# Designing a nanobody against UDP-N-acetylglucosamine kinase

The target was a bacterial UDP-N-acetylglucosamine kinase.

Target sequence: MPLIAGPKLTNFEDVHPDLRKEAIGLIADVLAKSKSSNRPRLIHLCGIPGAGKTRYAKQWISQNCDFVCVQFDTVMEQLSGYCRDRSELGLAKAFQKWELPARAIGYHLFQSLVENRRNILFDHSATSKSHIELIQNVKNMGYHTEMHYLSCSPDEAIRRVQQREKIIQRHTPEKLIHDRHNALPELLPVYESLVDLFVSVS

Starting nanobody (both chains numbered sequentially): EVQLVESGGGLVQAGGSLRLFCAASGFTIDNEYMAWLRQAPGKRREWVALITFKDRIVYADSVKDRFTISRDNAKNTVSLQMNSLKPEDTAIYFCARLGDDEPLLWGQGTQVTVSS

The two are predicted to dock like this:
């Protein structure tokens, strides 16, 4: 039974067959390099773009080496087609082409990790309502669930994204940061009630 | 126009029951995440209950075992059965549709007043 489903989600079975074969190999490698747990844990991150989730995730993994980090950008960067298109078409066009396939593969990886009882750090904003169902399903499979919320003012998040743009020449619209900032507080009380442990990170 | 309209509020004695209704128009609730929230005077809005399109349900701790959320796709409505009401349940109750990366769609609200 899929952990996440919805009418707007790209399904793994709809991904091109050659790409599905590559993805299965990638997932097998992740499973081979990780270990199952008798008390599996899910740490789901939460925060607007620019809140510092990636830095927090790197620190967590460095101190908790038994966790597997799921991040859709990392999945995309491991796809040979993305790497080729990034070199030939540039970063923006490669991202546009590969974002949705990478997300579909990322959710399939996540499901495989849960089915094999791995400890998981999910580096995701949590602004999608489908993650309420995702977390509920993971709990029903015997996981201990935590949400780590990184609060950040929109002004600070915008400043951080703008500094990053000077380095990687990618624009994150200010409207997107504001929209997610406005959406997230309405979801936080649901997540607080849903997860076994809710942590606010300064 | 897309809208949600709540009804069924009123005055009730502590320990009593009340059933709220939310009618949706301009969209179908079949594939939506629907919720009830409430706001007491001088307090922030808080969530009460949520039902997913696969009928999975999450309740706030303060209402668990007393309140029941349900949906009727044929009538395009969401309901909230409220039992064992307490004065602390006095609030305006709002029906909402959850979105992705965007604010919730809200109804007008319906007043529930629980007297001691």
């Amino acid at each position: 039974m899929p952990l996440i489903a919805g009418p707007k989600l790209t399904n793994f079975e709809d991904v091109h067959p050659d790409l599905r074969k590559e993805a299965i190999g990638l997932i097998a490698d992740v499973l081979a390099k990780s270990k199952s747990s008798n008390r599996p844990r899910l740490i789901h991150l939460c925060g607007i773009p620019g809140a510092g989730k990636t830095r927090y995730a790197k620190q967590w993994i460095s101190q908790n080496c038994d966790f597997v980090c799921v991040q859709f950008d990392t999945v995309m960067e491991q796809l040979s087609g993305y790497c080729r298109d990034r070199s030939e078409l540039g970063l923006a066009k490669a991202f546009q082409k590969w974002e949705l396939p990478a997300r579909a593969i990322g959710y399939h990886l996540f499901q495989s990790l849960v089915e094999n009882r791995r400890n998981i750090l999910f580096d995701h904003s949590a602004t999608s309502k489908s993650h309420i169902e995702l977390i509920q399903n993971v709990k029903n499979m015997g996981y201990h669930t935590e949400m780590h919320y990184l609060s950040c003012s929109p002004d600070e998040a915008i400043r951080r994204v703008q500094q990053r743009e000077k380095i990687i020449q990618r624009h994150t619209p200010e409207k997107l940061i504001h929209d997610r900032h406005n959406a997230l507080p309405e979801l936080l009380p649901v997540y607080e009630s849903l997860v076994d442990l809710f942590v606010s990170v300064s | 126009e897309v809208q949600l309209v709540e009804s069924g509020g009123g005055l009730v004695q502590a320990g009593g029951s009340l059933r709220l209704f939310c009618a949706a128009s301009g969209f179908t609730i079949d594939n939506e995440y629907m919720a009830w929230l409430r706001q007491a005077p001088g307090k922030r809005r808080e969530w009460v209950a949520l039902i997913t399109f696969k009928d999975r349900i999450v309740y706030a701790d303060s209402v668990k075992d007393r309140f029941t959320i349900s949906r009727d796709n044929a009538k395009n409505t969401v309901s909230l059965q409220m039992n064992s009401l307490k004065p602390e349940d006095t609030a305006i109750y709002f029906c909402a549709r959850l979105g992705d990366d965007e604010p919730l769609l809200w109804g007008q609200g319906t007043q529930v007043t629980v007297s001691s």

However plausible, all structures and binding effects here were computed, not measured.

## 1. Design L50V

The binder's L50, in CDR2, packed against target I132. Shortening it to valine was predicted to harm binding. No reliable pose emerged, but valine may have been too short to maintain this hydrophobic contact. The starting design remained the current lead.

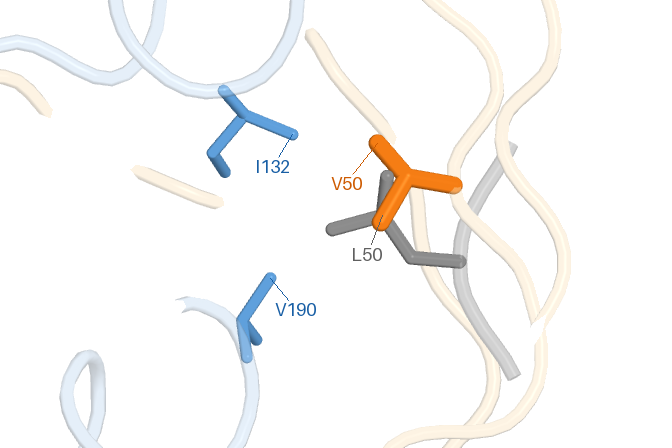
L50V near target I132 and V190, with old side chains gray, new ones orange and target residues blue. Throughout, dashed lines are the polar contacts of just the one model drawn; a bond that most other predictions lack is treated as absent in the text.

## 2. Design E32Y, E102T

Binder E32 (CDR1) formed a salt bridge with target K129, while E102 (CDR3) grazed target A183. Following both mutations, the complex was predicted to be less stable, and they were dropped. The pose was uncertain. Losing the salt bridge was a plausible cause, though neither mutation was tested alone.

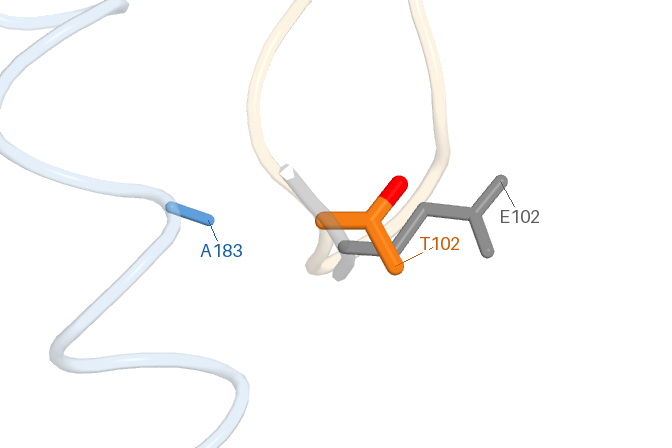
E102T near target A183.

## 3. Design N31Y, K54R

Binder N31 (CDR1) rested on target P7, and K54 (CDR2) lay at the fringe of target A5 and E133. With both mutations, the complex was expected to form more readily, making this the current lead.

Y31 still rested on P7. R54 packed against A5 and E133, formed a salt bridge with E133 and hydrogen-bonded to the backbone of target P2, although binder W106 lost contact with target E186. Arginine's broad guanidinium group can link several partners, which may have helped, but the tyrosine could also have contributed.

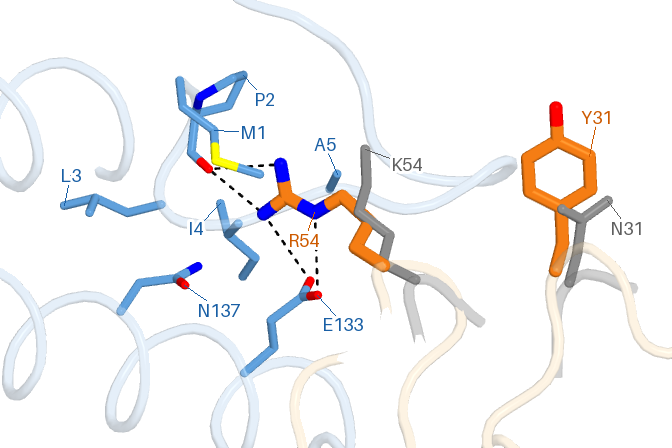
N31Y and K54R, with target P2, A5 and E133.

## 4. Design R56M

Binder R56 (CDR2) packed against target M1, E133 and Q136 and hydrogen-bonded to N137. The predicted consequence of R56M was a gain in binding, and it joined the current lead.

Methionine kept only the E133 and Q136 packing. Elsewhere, binder Y33 gained packing on E133, and binder R45 formed a salt bridge with target E186. A flexible, uncharged side chain may have fitted this helix face better.

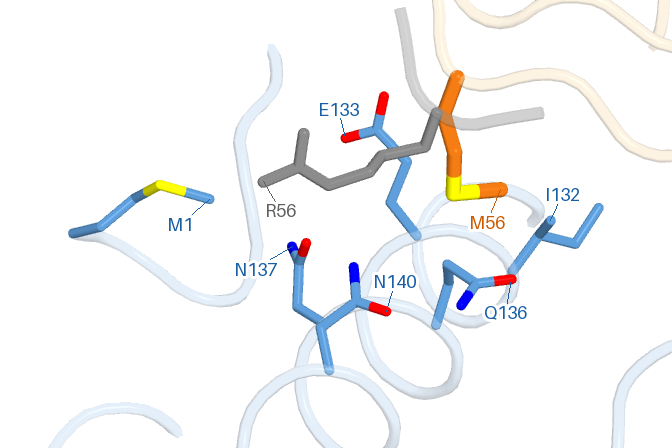
R56M near target E133, Q136 and N137.

## 5. Design D101N

Binder D101 (CDR3) hydrogen-bonded to target T127 and formed a salt bridge with R180. For predicted binding, D101N was beneficial, and it was carried forward.

Asparagine made a hydrogen bond to R180, while binder D100 lost its contacts with target K129. These contacts did not explain the gain, though a neutral amide may have eased repulsion between the binder's acidic D100 and E102.

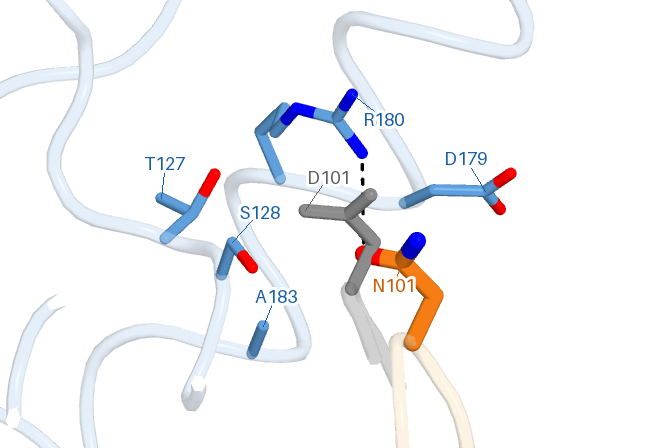
D101N near target T127 and R180.

## 6. Design F53D

Binder F53 (CDR2) lay against target A5 and G6. Following F53D, the modelled complex was less stable, so phenylalanine stayed.

Aspartate sat close to the like-charged target E133, and binder R54 lost its hydrogen bond to target P2. Trading a nonpolar ring for a repelling charge probably accounted for the loss.

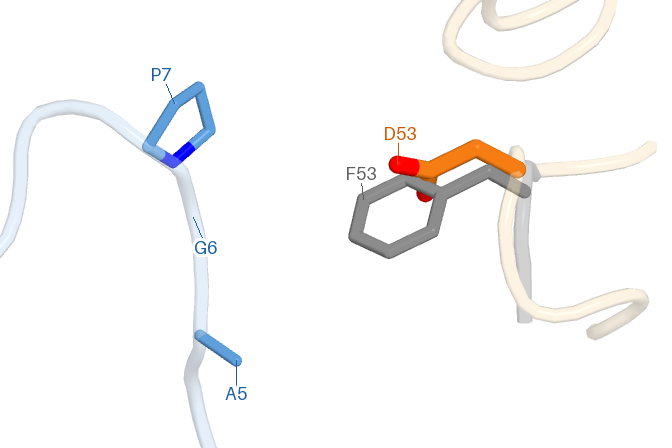
F53D near target A5, G6 and P7.

## 7. Design D55G

Binder D55 (CDR2) had no lasting contact with the target. With D55G, the complex was expected to form about as readily, and the current lead was unchanged.

Glycine also made no steady contact, which probably explained the indifference, although binder Y33 lost packing on target I132 and E133.

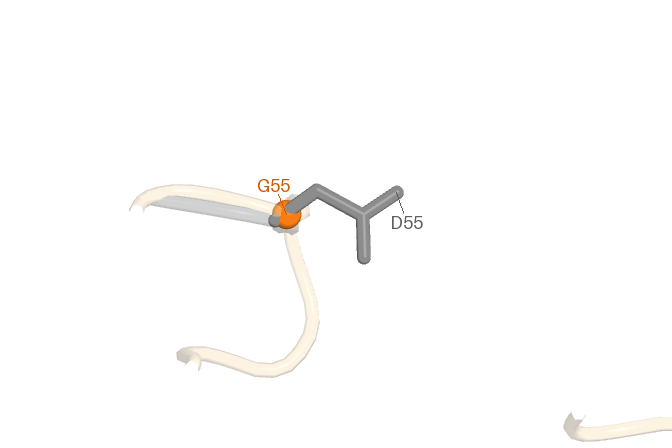
D55G, with no target residue close enough to draw.

## 8. Design F53D, N101D

Binder F53 packed on target A5 and G6, and N101 hydrogen-bonded to target R180. Making both aspartate brought a large predicted loss, and the pair was discarded.

D53 again approached target E133, while D101 recovered the T127 hydrogen bond and R180 salt bridge. The loss exceeded that of F53D alone, supporting asparagine at 101. A salt bridge need not be a net benefit, since charged groups must shed water to pair.

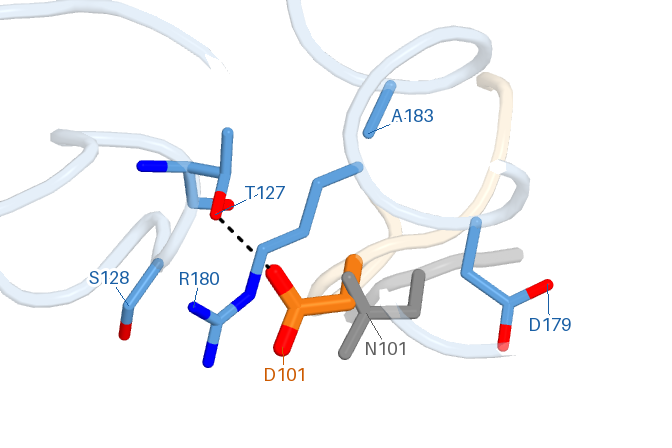
N101D near target T127 and R180.

## 9. Design Y33R

Binder Y33 (CDR1) packed against target K129, S130, I132 and E133. Y33R was predicted to be very harmful to binding and was not kept.

The variant could not be placed reliably on the target. Arginine probably replaced the ring's flat packing surface poorly, and it may have been repelled by K129.

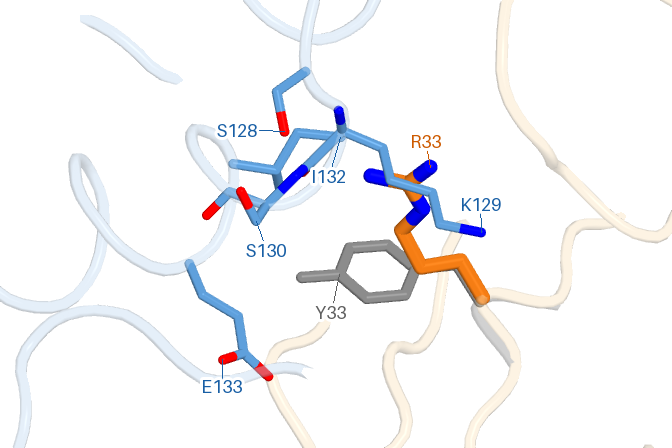
Y33R laid onto the current lead's pose, with target K129, S130, I132 and E133.

## 10. Design L104S

Binder L104 (CDR3) packed on target E186 and hydrogen-bonded to it through the backbone. Following L104S, the complex was predicted to be more stable, giving a new current lead.

Serine still packed on E186. Binder D100 regained its contacts with target K129, and binder N101 bonded to the backbone of target S128, while binder L98 lost packing on K129. A small polar residue may have suited the neighboring glutamate and let CDR3 settle differently.

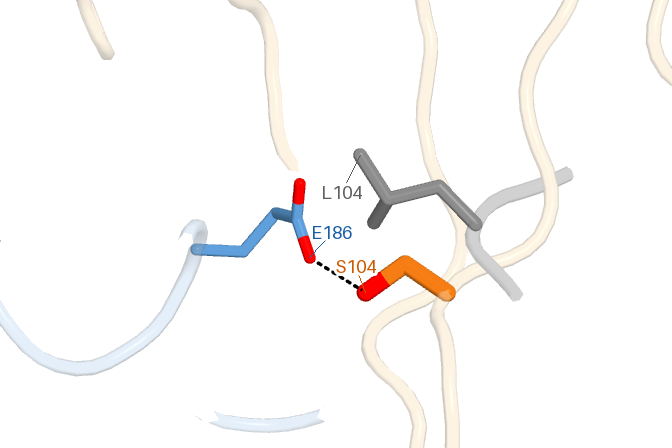
L104S beside target E186.

## 11. Design Y59F

Binder Y59 (CDR2) only brushed target S193. With Y59F, the complex was expected to form about as readily, so tyrosine stayed. Phenylalanine made the same marginal contact, suggesting that the hydroxyl contributed little.

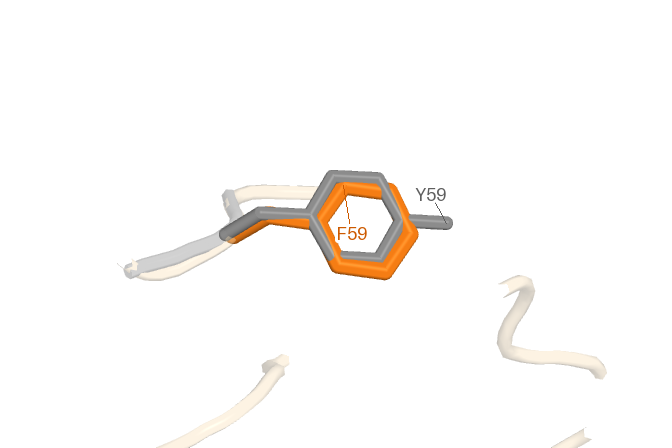
Y59F, with no target residue close enough to draw.

## 12. Design Y33F, R54T

Binder Y33 packed on target K129, S130, I132 and E133, while R54 linked target P2, A5 and E133. The predicted consequence of mutating both was a large loss, and neither change was kept.

F33 lost the S130 contact. T54 hydrogen-bonded to E133 but offered no salt bridge and reached neither P2 nor A5, and binder F53 also lost packing on the target's N-terminal loop. Weaker anchoring of that loop was a plausible cause, though the missing tyrosine hydroxyl could also have mattered.

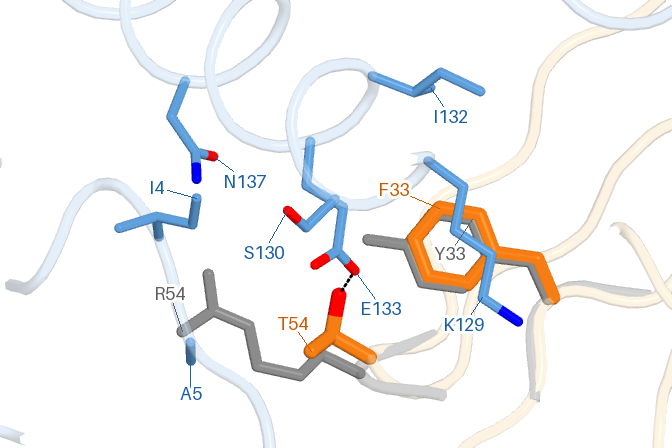
Y33F and R54T, with target A5, K129, S130, I132 and E133.

## 13. Design V58I, P103K

Binder V58 (CDR2) made no steady contact, while P103 (CDR3) packed on target D179 and N182. Together, the mutations were predicted to benefit binding, and both entered the current lead.

I58 just reached target I132, Q136 and L194, and K103 packed on N182. Binder L98 gained packing on target E186, while binder M56 lost a contact with I132. Extra hydrophobic reach or release of proline's backbone constraint could have helped, but the two were not separated.

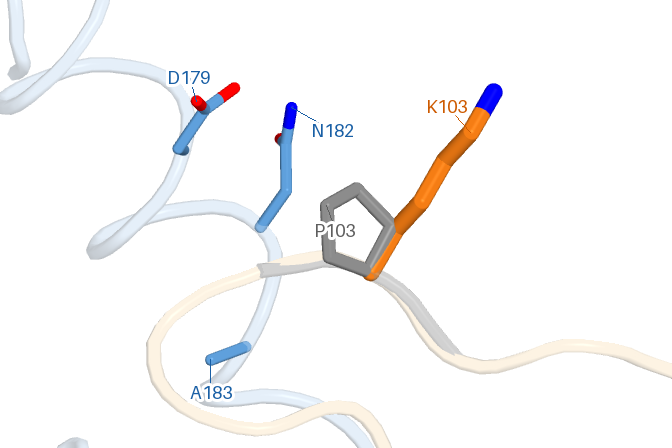
P103K near target D179, N182 and A183.

## 14. Design I58L

Binder I58 lightly touched target I132, Q136 and L194. Following I58L, the modelled complex was about equally stable, and isoleucine was retained.

Leucine packed on L194, but binder L50 lost its packing on I132, so the two effects may have cancelled.

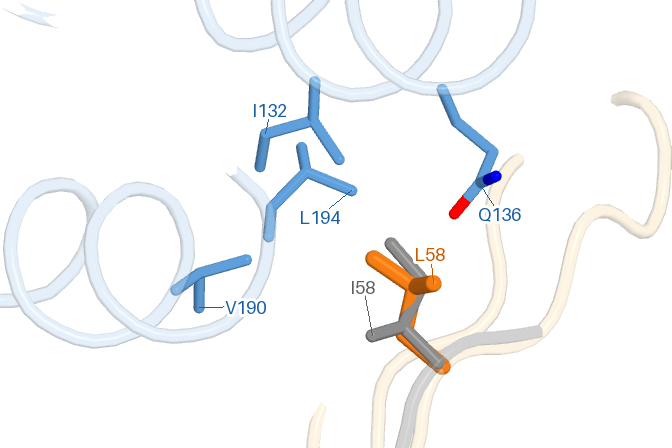
I58L near target I132, Q136, V190 and L194.

## 15. Design K103S

Binder K103 packed on target N182. With K103S, the complex was expected to form about as readily, leaving the current lead in place.

Serine only skimmed target D179, N182 and A183, suggesting that lysine's length and charge were dispensable.

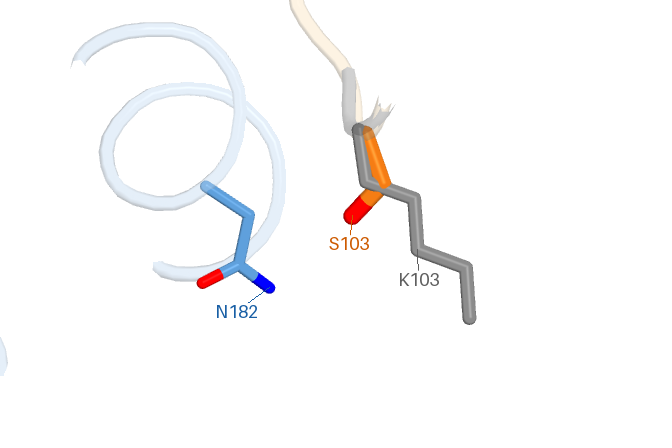
K103S beside target N182.

## 16. Design G99L

Binder G99 (CDR3) made slight contact with target K129. The predicted consequence of G99L was a loss in binding, so glycine stayed.

Leucine merely grazed target T127 and K129, and surrounding contacts shifted. Binder L98 moved its packing from target E186 to K129, and binder N101 lost its bond to target S128. Despite some new contacts elsewhere, the loop may have needed glycine's small size or flexibility.

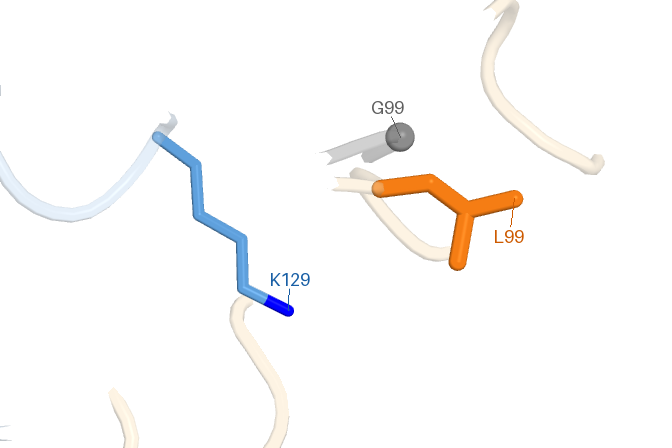
G99L beside target K129.

## 17. Design K103Q

In the current lead, binder K103 still rested on target N182. For predicted binding, K103Q was inconsequential, and it was not adopted.

Like serine, glutamine made only glancing contacts with target D179, N182 and A183, again suggesting a tolerant position.

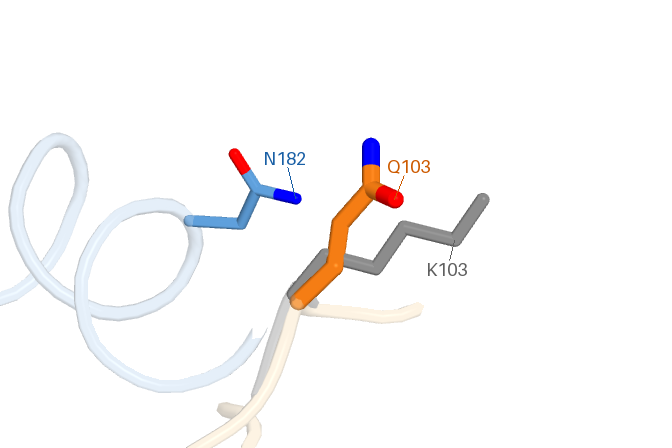
K103Q beside target N182.

## 18. Design Y31M, R54Y

Binder Y31 packed on target P7, and R54 linked target P2, A5 and E133. Following both mutations, the complex was predicted to be much less stable, and the current lead stood.

M31 still packed on P7, but Y54 kept only the A5 contact. New hydrogen bonds from binder Y33 to E133 and binder N101 to target R180 apparently did not compensate. As in design 12, losing arginine's contacts was a likely cause, though it was not isolated.

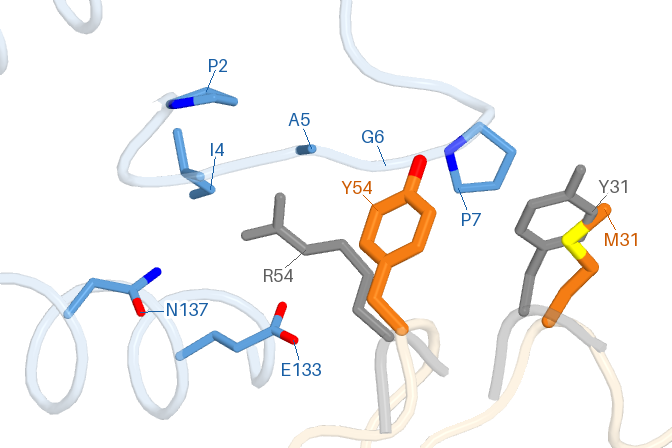
Y31M and R54Y, with target P2, A5, P7 and E133.

## What the predictions favored

The best design overall was design 13, carrying N31Y, K54R, R56M, V58I, D101N, P103K and L104S. It was predicted to bind far better than the starting nanobody, with a confidently modelled interface.

Final sequence: EVQLVESGGGLVQAGGSLRLFCAASGFTIDYEYMAWLRQAPGKRREWVALITFRDMIIYADSVKDRFTISRDNAKNTVSLQMNSLKPEDTAIYFCARLGDNEKSLWGQGTQVTVSS

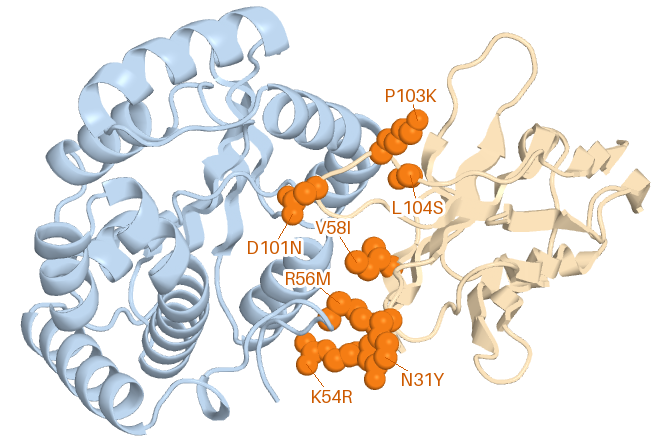
The whole final complex, with the target pale blue, the binder pale orange and mutated side chains as orange spheres.

Around the target's K129–Q136 helix face, the predictions favored the binder's aromatic Y33, leucine at 50 against I132, uncharged M56 and probably acidic E32 opposite K129. At the target's N-terminal loop, they favored nonpolar F53 and apparently arginine at 54, which tied that loop to E133.

In CDR3, they favored glycine at 99, neutral N101 near target T127, S128 and R180, and small, polar S104, which hydrogen-bonded to target E186 in the final model. Binder D100 held target S128 and K129, and framework W47 covered target V190 and S193, though neither was varied. Binder positions 55, 58, 59 and 103 tolerated the alternatives tried on the lead.

The predictions argued against a negative charge at binder position 53 or 101, arginine at 33, a shorter side chain at 50 and added bulk at 99.